# Substitutions in a minibinder against a DUF1844 domain-containing protein

The target was a DUF1844 domain-containing protein from unclassified Candidatus Omnitrophota.

Target sequence: MSFSAFITSIGIQALIHLGELKAPGSKEAQIDLNAVQETIDLLLMLKEKTKGNLTSDEETLLTSLIADLQFKFVHRQSPS

Starting binder sequence: SENLSKEELMEAVKKLFKSQLEEVDRLMKNAPEEEKEVIKKRIIKFFNWQLDDMEENDEWLKLFYKMFVA

This is the structural model for those sequences.
Amino acid sequence: MSFSAFITSIGIQALIHLGELKAPGSKEAQIDLNAVQETIDLLLMLKEKTKGNLTSDEETLLTSLIADLQFKFVHRQSPS
Amino acid sequence: SENLSKEELMEAVKKLFKSQLEEVDRLMKNAPEEEKEVIKKRIIKFFNWQLDDMEENDEWLKLFYKMFVA
Repeated sequence: MSFSAFITSIGIQALIHLGELKAPGSKEAQIDLNAVQETIDLLLMLKEKTKGNLTSDEETLLTSLIADLQFKFVHRQSPS
Repeated sequence: SENLSKEELMEAVKKLFKSQLEEVDRLMKNAPEEEKEVIKKRIIKFFNWQLDDMEENDEWLKLFYKMFVA
């Protein structure tokens, strides 16, 4: 499995826990903001420790995914 | 392979996660071993969350297998 596919799978799981996607066969949203924060932190550490070892496409995907999850995470935490 | 049991699907996903951990370890080759171990523990924790989610949702397990394993 490629690195791009790996971080894509992480991203999909985080989007499910943000309530942006619903897992197939699920009747209710599986929101878990603690899991989302843990996922964002993991991706940030991966970005730092793989620096210089990723292709341009892999780096762009990882950076874009982190930015998207951070944006959605902040908006989810503003319930009012 | 079309008629894999739940246990067989779960084992295939675990095997995939093991290979992903090996690939990520290789991509962190410039990092000190201590820092790599911290990240690898976090990846394992994340994998365990994914496995727990798929254990409780057969449709998600089947889709995940089709998307990333098969």

All structures and binding effects described here were computed, and none was measured.

## F46A

Mutant F46A was predicted to behave as a better binder than the starting design. In binder helix 2, F46 had rested against target I10, Q13 and L42, whereas alanine only grazed L42. However, binder I43 now reached target F6, and binder Q50 formed hydrogen bonds to the side chain and backbone of target S9. The bulky ring may have kept its neighbours from settling onto the target. F46A was carried forward, and this design became the template.

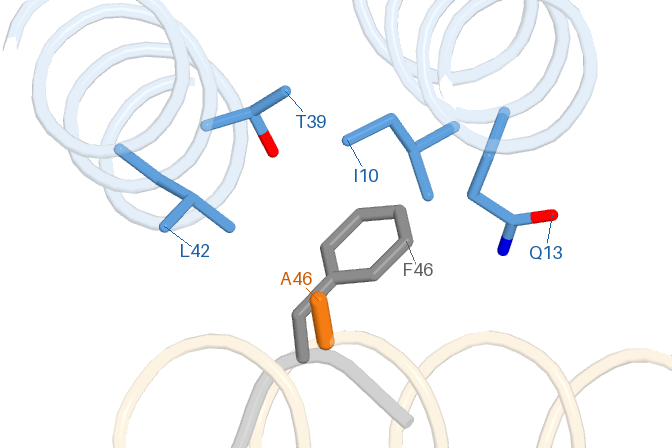
Binder substitution F46A, with the old side chain in gray, the new one in orange, and target I10, Q13, T39 and L42 in blue. Throughout, dashed lines are the polar contacts of just the one model drawn; the description keeps to bonds found in a majority of the models.

## D53E/E56K

With D53E/E56K, predicted binding stayed about level with the template. In helix 2, binder D53 had hydrogen-bonded to target Q13 and H17, and the longer glutamate bonded to target Q30 instead, possibly an even exchange. Binder position 56 made no lasting target contact with either charge. The template was unchanged.

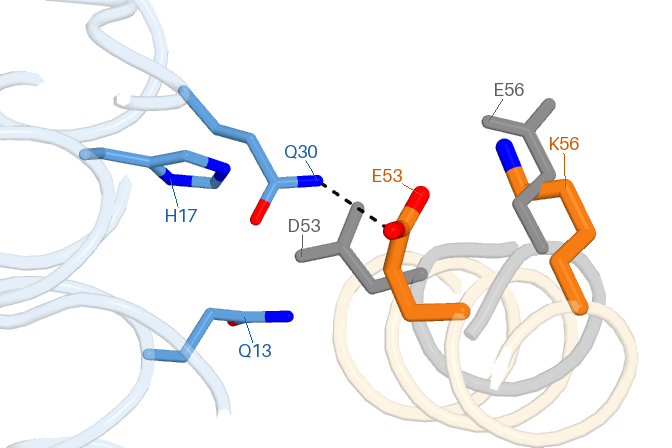
Binder substitutions D53E/E56K with target Q13, H17 and Q30.

## Q50Y/W60F

Carrying Q50Y/W60F, the binder was expected to engage the target much as before. In helix 2, Y50 kept the hydrogen bond to the backbone of target S9 and lay against S9 and Q13. In helix 3, the smaller F60 gave up target I12 and I16, retaining P24 and adding A23, while binder W49 picked up I16. A gain at one position could have masked a loss at the other. The pair was not retained.

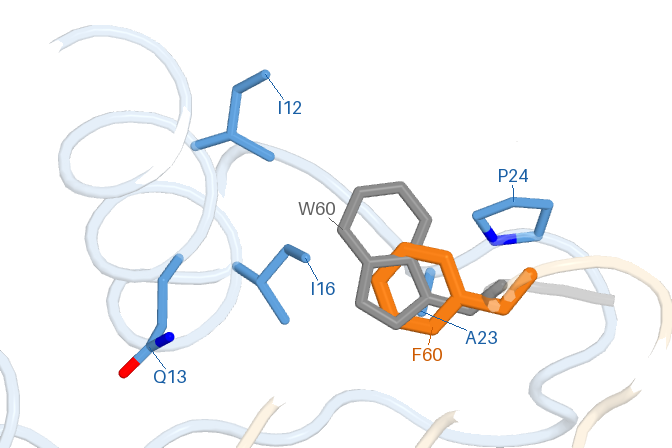
Binder substitution W60F with target I12, Q13, I16, A23 and P24.

## I43M

Swapping in I43M left a weaker predicted binder. Both side chains at this helix 2 position touched target F6 and L42. Binder Q50 lost its hydrogen bond to the target S9 side chain, but that had also happened without penalty in D53E/E56K, so the contacts explained little. Flexible methionine may have fitted this hydrophobic patch less snugly than branched isoleucine. I43 was kept.

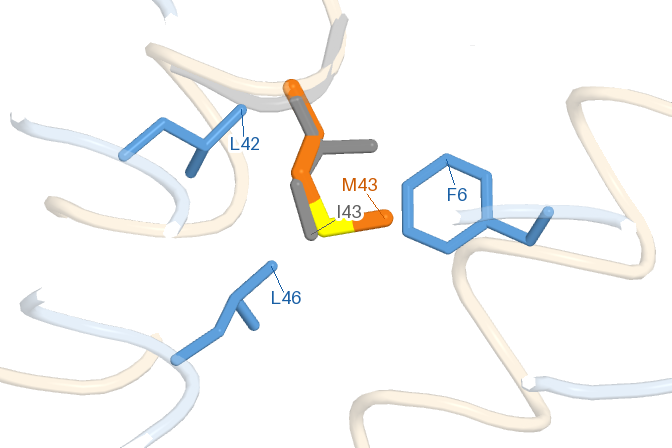
Binder substitution I43M with target F6, L42 and L46.

## E23D

Mutant E23D was modelled as a binder equivalent to the template. Either acidic side chain in helix 1 merely brushed target M1, so shortening it presumably removed little of use. The substitution was not adopted.

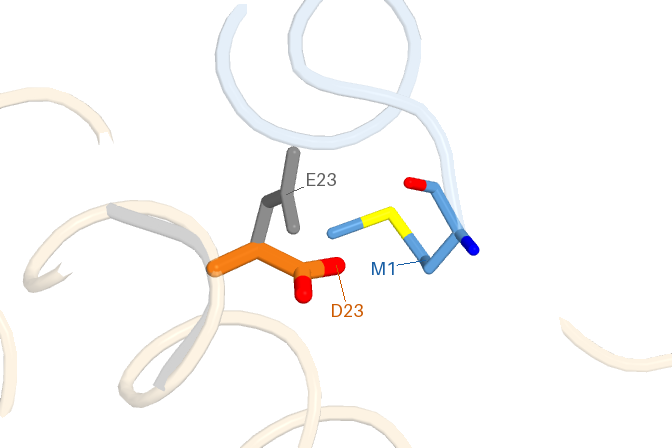
Binder substitution E23D with target M1.

## M28F/I39L

With M28F/I39L, computed binding fell sharply. At the end of helix 1, binder M28 had touched target K49, and phenylalanine also reached L46 and T50. In helix 2, L39 kept target M45 and L46 but lost K49. Although some contacts appeared elsewhere, binder V24 came away from target F3 and F6, and binder L27 from target T50. The new side chains may have displaced helix 1, but their separate effects were unresolved. Both were discarded.

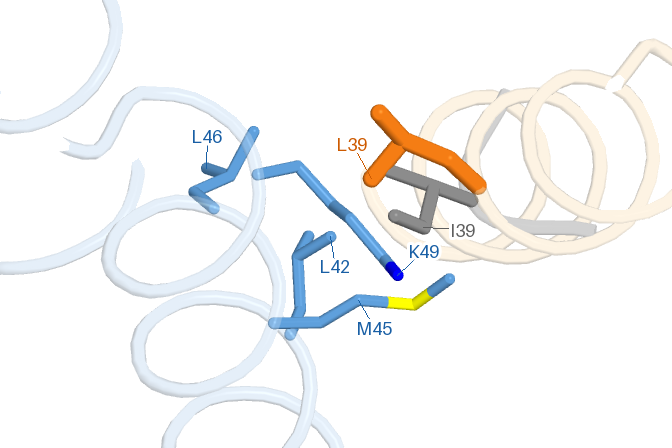
Binder substitution I39L with target L42, M45, L46 and K49.

## N57E

Bearing N57E, the binder was predicted to bind far less readily. Binder N57, in the loop between helices 2 and 3, had hydrogen-bonded to the backbone of target P24. The mutant could not be placed reliably on the target, leaving its contacts unknown. An asparagine amide can donate a hydrogen bond to a backbone carbonyl and a glutamate carboxylate cannot, which offered a plausible explanation. The template kept N57.

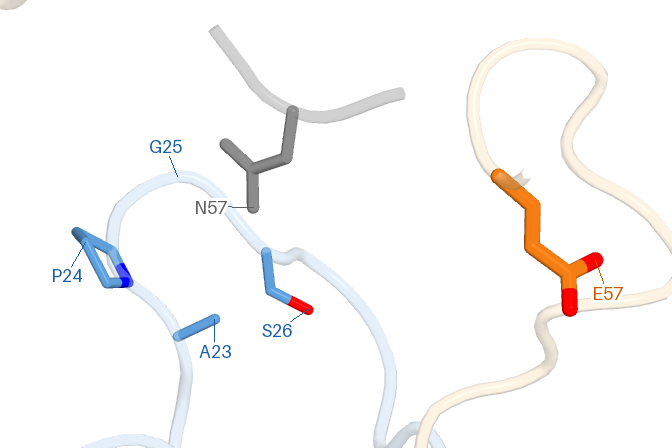
Binder substitution N57E, laid onto the template's pose, with target A23, P24, G25 and S26.

## A46G/E59Q

Introducing A46G/E59Q gave a weaker binder in the predictions. Glycine in helix 2 removed the faint contact with target L42, and binder Q50 no longer hydrogen-bonded to target S9. In helix 3, Q59 preserved the glutamate's contacts with target P24 and G25, including the hydrogen bond to the G25 backbone. Glycine's tendency to loosen helices was a possible cause, although neither substitution was tested alone. Neither was carried forward.

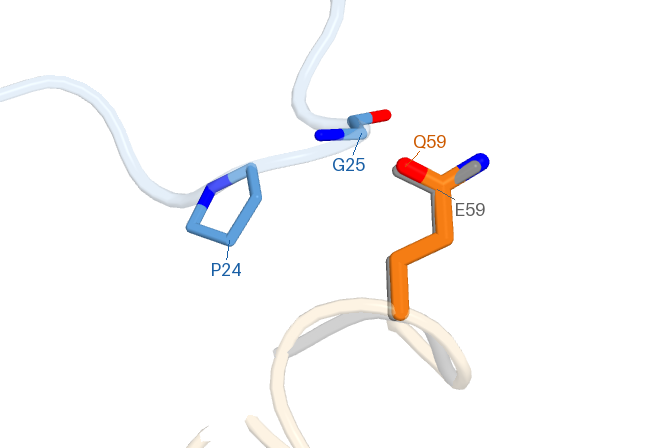
Binder substitution E59Q with target P24 and G25.

## K29R/F68Y

Mutant K29R/F68Y was predicted to behave much like the template. In the loop after helix 1, binder R29 stayed against target N53 and added a hydrogen bond to it. In helix 3, Y68 retained target A5 and S9 and exchanged T8 for M1. Both substitutions conserved side-chain character, one basic and one aromatic, which may explain why they were tolerated. The template stood.

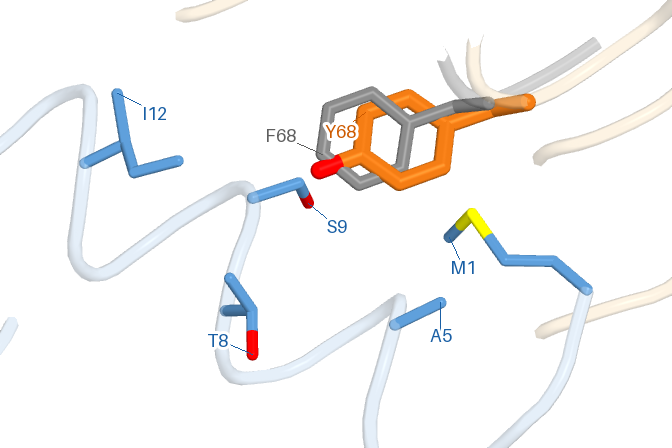
Binder substitution F68Y with target M1, A5, T8, S9 and I12.

## W60S

With W60S, modelled binding went down. The binder's tryptophan had spanned target I12, I16 and P24, while serine only skimmed A23 and P24. Binder D53 also lost its hydrogen bonds to target Q13 and H17. A small polar side chain probably left this hydrophobic surface poorly covered, whereas phenylalanine, alongside Q50Y, had at least supplied a ring. W60 was retained.

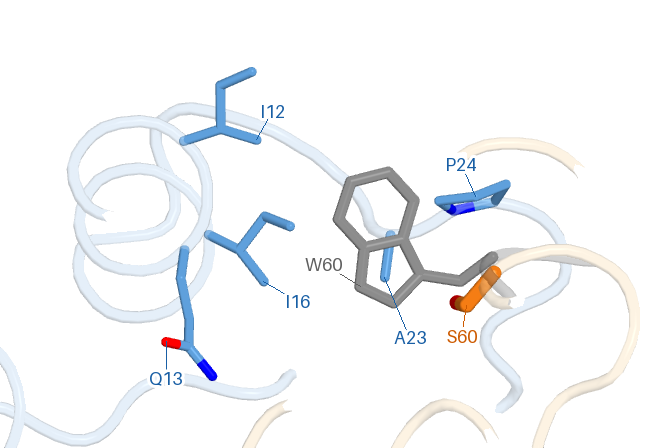
Binder substitution W60S with target I12, Q13, I16, A23 and P24.

## D53N

With D53N in place, the binder was expected to bind about as readily as before. Asparagine gave up the hydrogen bonds to target Q13 and H17 and scarcely reached Q30. Binder Q50 lost its bonds to target S9, while the backbone of binder A46 gained one to target Q13. The aspartate's bonds therefore appeared dispensable or readily compensated. The template was left as it was.

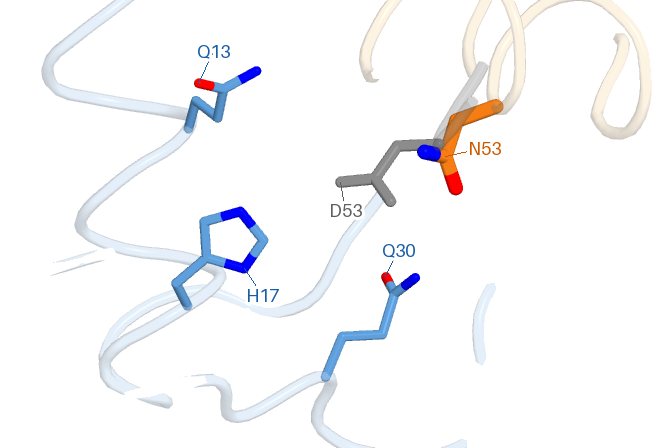
Binder substitution D53N with target Q13, H17 and Q30.

## K45F/F47Y

Swapping in K45F/F47Y produced a weaker predicted binder. In helix 2, binder K45 had formed a salt bridge with target E38, and phenylalanine found no stable partner in its place. Y47 still lay against target F6, though binder Q20 lost target M1. Removing the charge pair was a likely cost, but a penalty for placing a hydroxyl in a nonpolar site could not be excluded. Both substitutions were dropped.

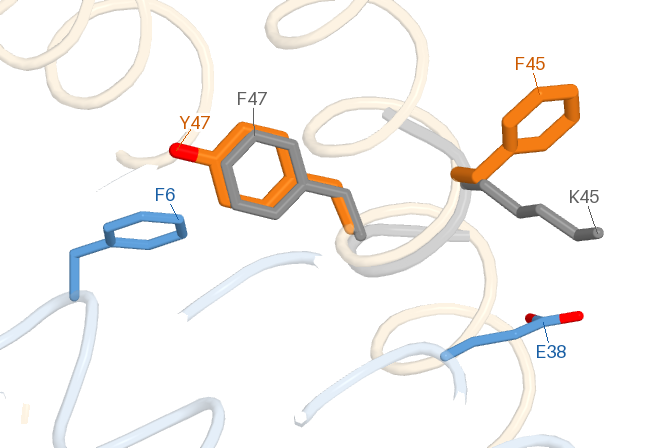
Binder substitutions K45F/F47Y with target F6 and E38.

## F68I

Mutant F68I behaved as a compromised binder in the computation. Binder F68 had covered target A5, T8 and S9, whereas isoleucine met only M1. Along the same helix, binder E59 lost its packing against target G25, and binder W60 lost target I12. Together with the tolerated tyrosine, this suggested that a broad aromatic ring suited these small target side chains. F68 was kept.

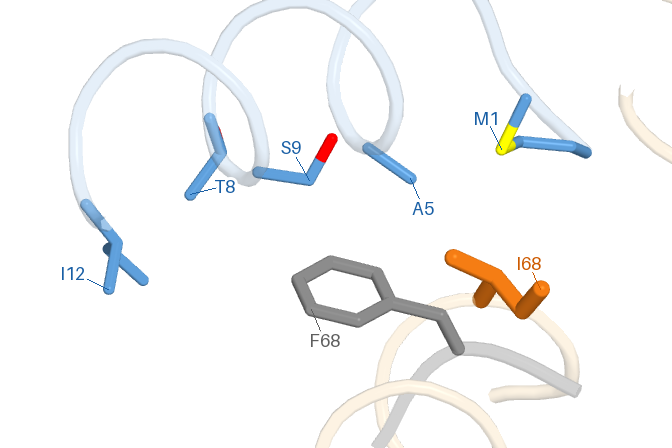
Binder substitution F68I with target M1, A5, T8, S9 and I12.

## I43Y/E59Q

With I43Y/E59Q, predicted binding dropped steeply. No dependable arrangement of the complex emerged, so new contacts could not be assigned. Binder I43 had sat against target F6 and L42, where even methionine was unfavourable, and a large, hydroxyl-bearing ring may not have fitted. A contribution from E59Q, beside target P24 and G25 in the template, remained possible. The pair was rejected.

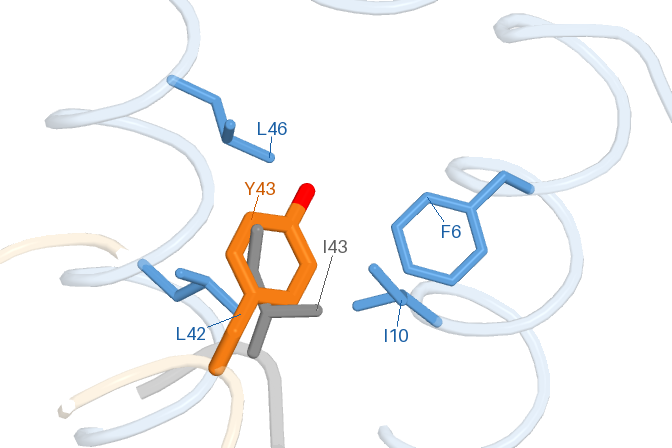
Binder substitution I43Y with target F6, I10, L42 and L46.

## V24F

Carrying V24F, the binder was expected to bind much less readily. In helix 1, phenylalanine kept the valine's contacts with target F3 and F6 and added L46. However, binder I43 lost target F6, and binder E59 lost its hydrogen bond to the target G25 backbone. The ring may have acted as a wedge in a site that valine already filled. V24 was retained.

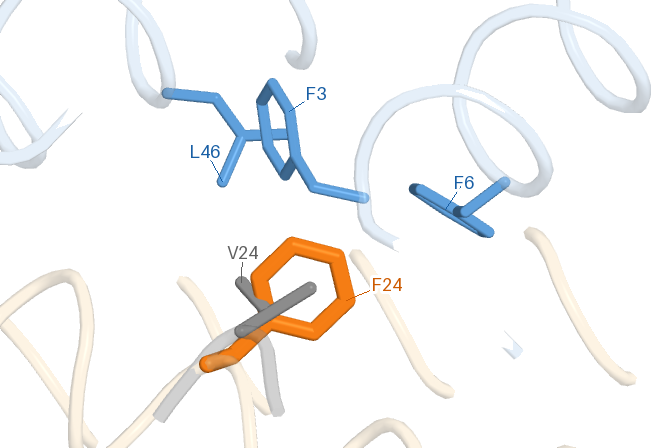
Binder substitution V24F with target F3, F6 and L46.

## Q50Y/D53E

Introducing Q50Y/D53E yielded a stronger predicted binder than the template. Binder Y50 lay against target S9 and Q13 and kept the hydrogen bond to the S9 backbone, while E53 exchanged target Q13 and H17 for a bond to Q30. Binder W49 shifted from target A35 to I16, and the binder A46 backbone bonded to target Q13, although helix 1 lost contacts with target M1.

Each substitution had appeared earlier in a neutral pair. They may have cooperated here, or W60F or E56K may have hidden a benefit, so neither could be credited alone. Both were carried forward.

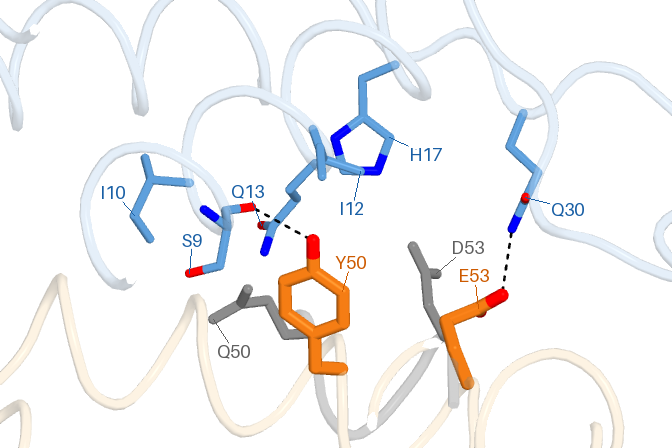
Binder substitutions Q50Y/D53E with target S9, I10, I12, Q13, H17 and Q30.

## F46A/Q50Y/D53E

The best design overall combined F46A/Q50Y/D53E. It was predicted to bind far better than the starting design, and its interface was modelled with confidence.

Final binder sequence: SENLSKEELMEAVKKLFKSQLEEVDRLMKNAPEEEKEVIKKRIIKAFNWYLDEMEENDEWLKLFYKMFVA

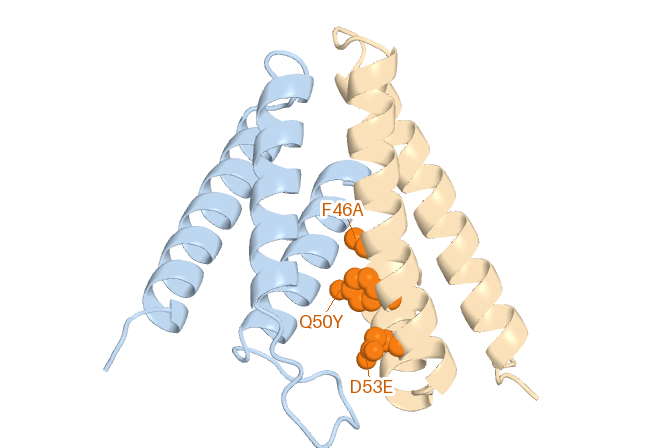
The whole final complex, with the target in pale blue, the binder in pale orange and the F46A/Q50Y/D53E side chains as orange spheres.

The predictions favoured compact aliphatic side chains against the target's hydrophobic face, with binder V24 on F3 and F6, and binder I43 on F6 and L42. Binder L27, M28, I39 and F47 extended this packing. Alanine was preferred to phenylalanine at binder position 46. Aromatic rings suited binder position 60, against target I12 and P24, and position 68, over target A5, T8 and S9, while tyrosine at 50 was favoured together with glutamate at 53. The polar contacts that appeared worth preserving were binder N57 to the target P24 backbone and, less certainly, binder K45 to target E38.

In the binder, the predictions disfavoured a ring at 24, methionine at 43, glutamate at 57 and loss of the ring at 60 or 68. They also disfavoured M28F/I39L, A46G/E59Q, K45F/F47Y and I43Y/E59Q as pairs. Larger side chains that reached more of the target were not favoured when they disturbed the packing around target F6.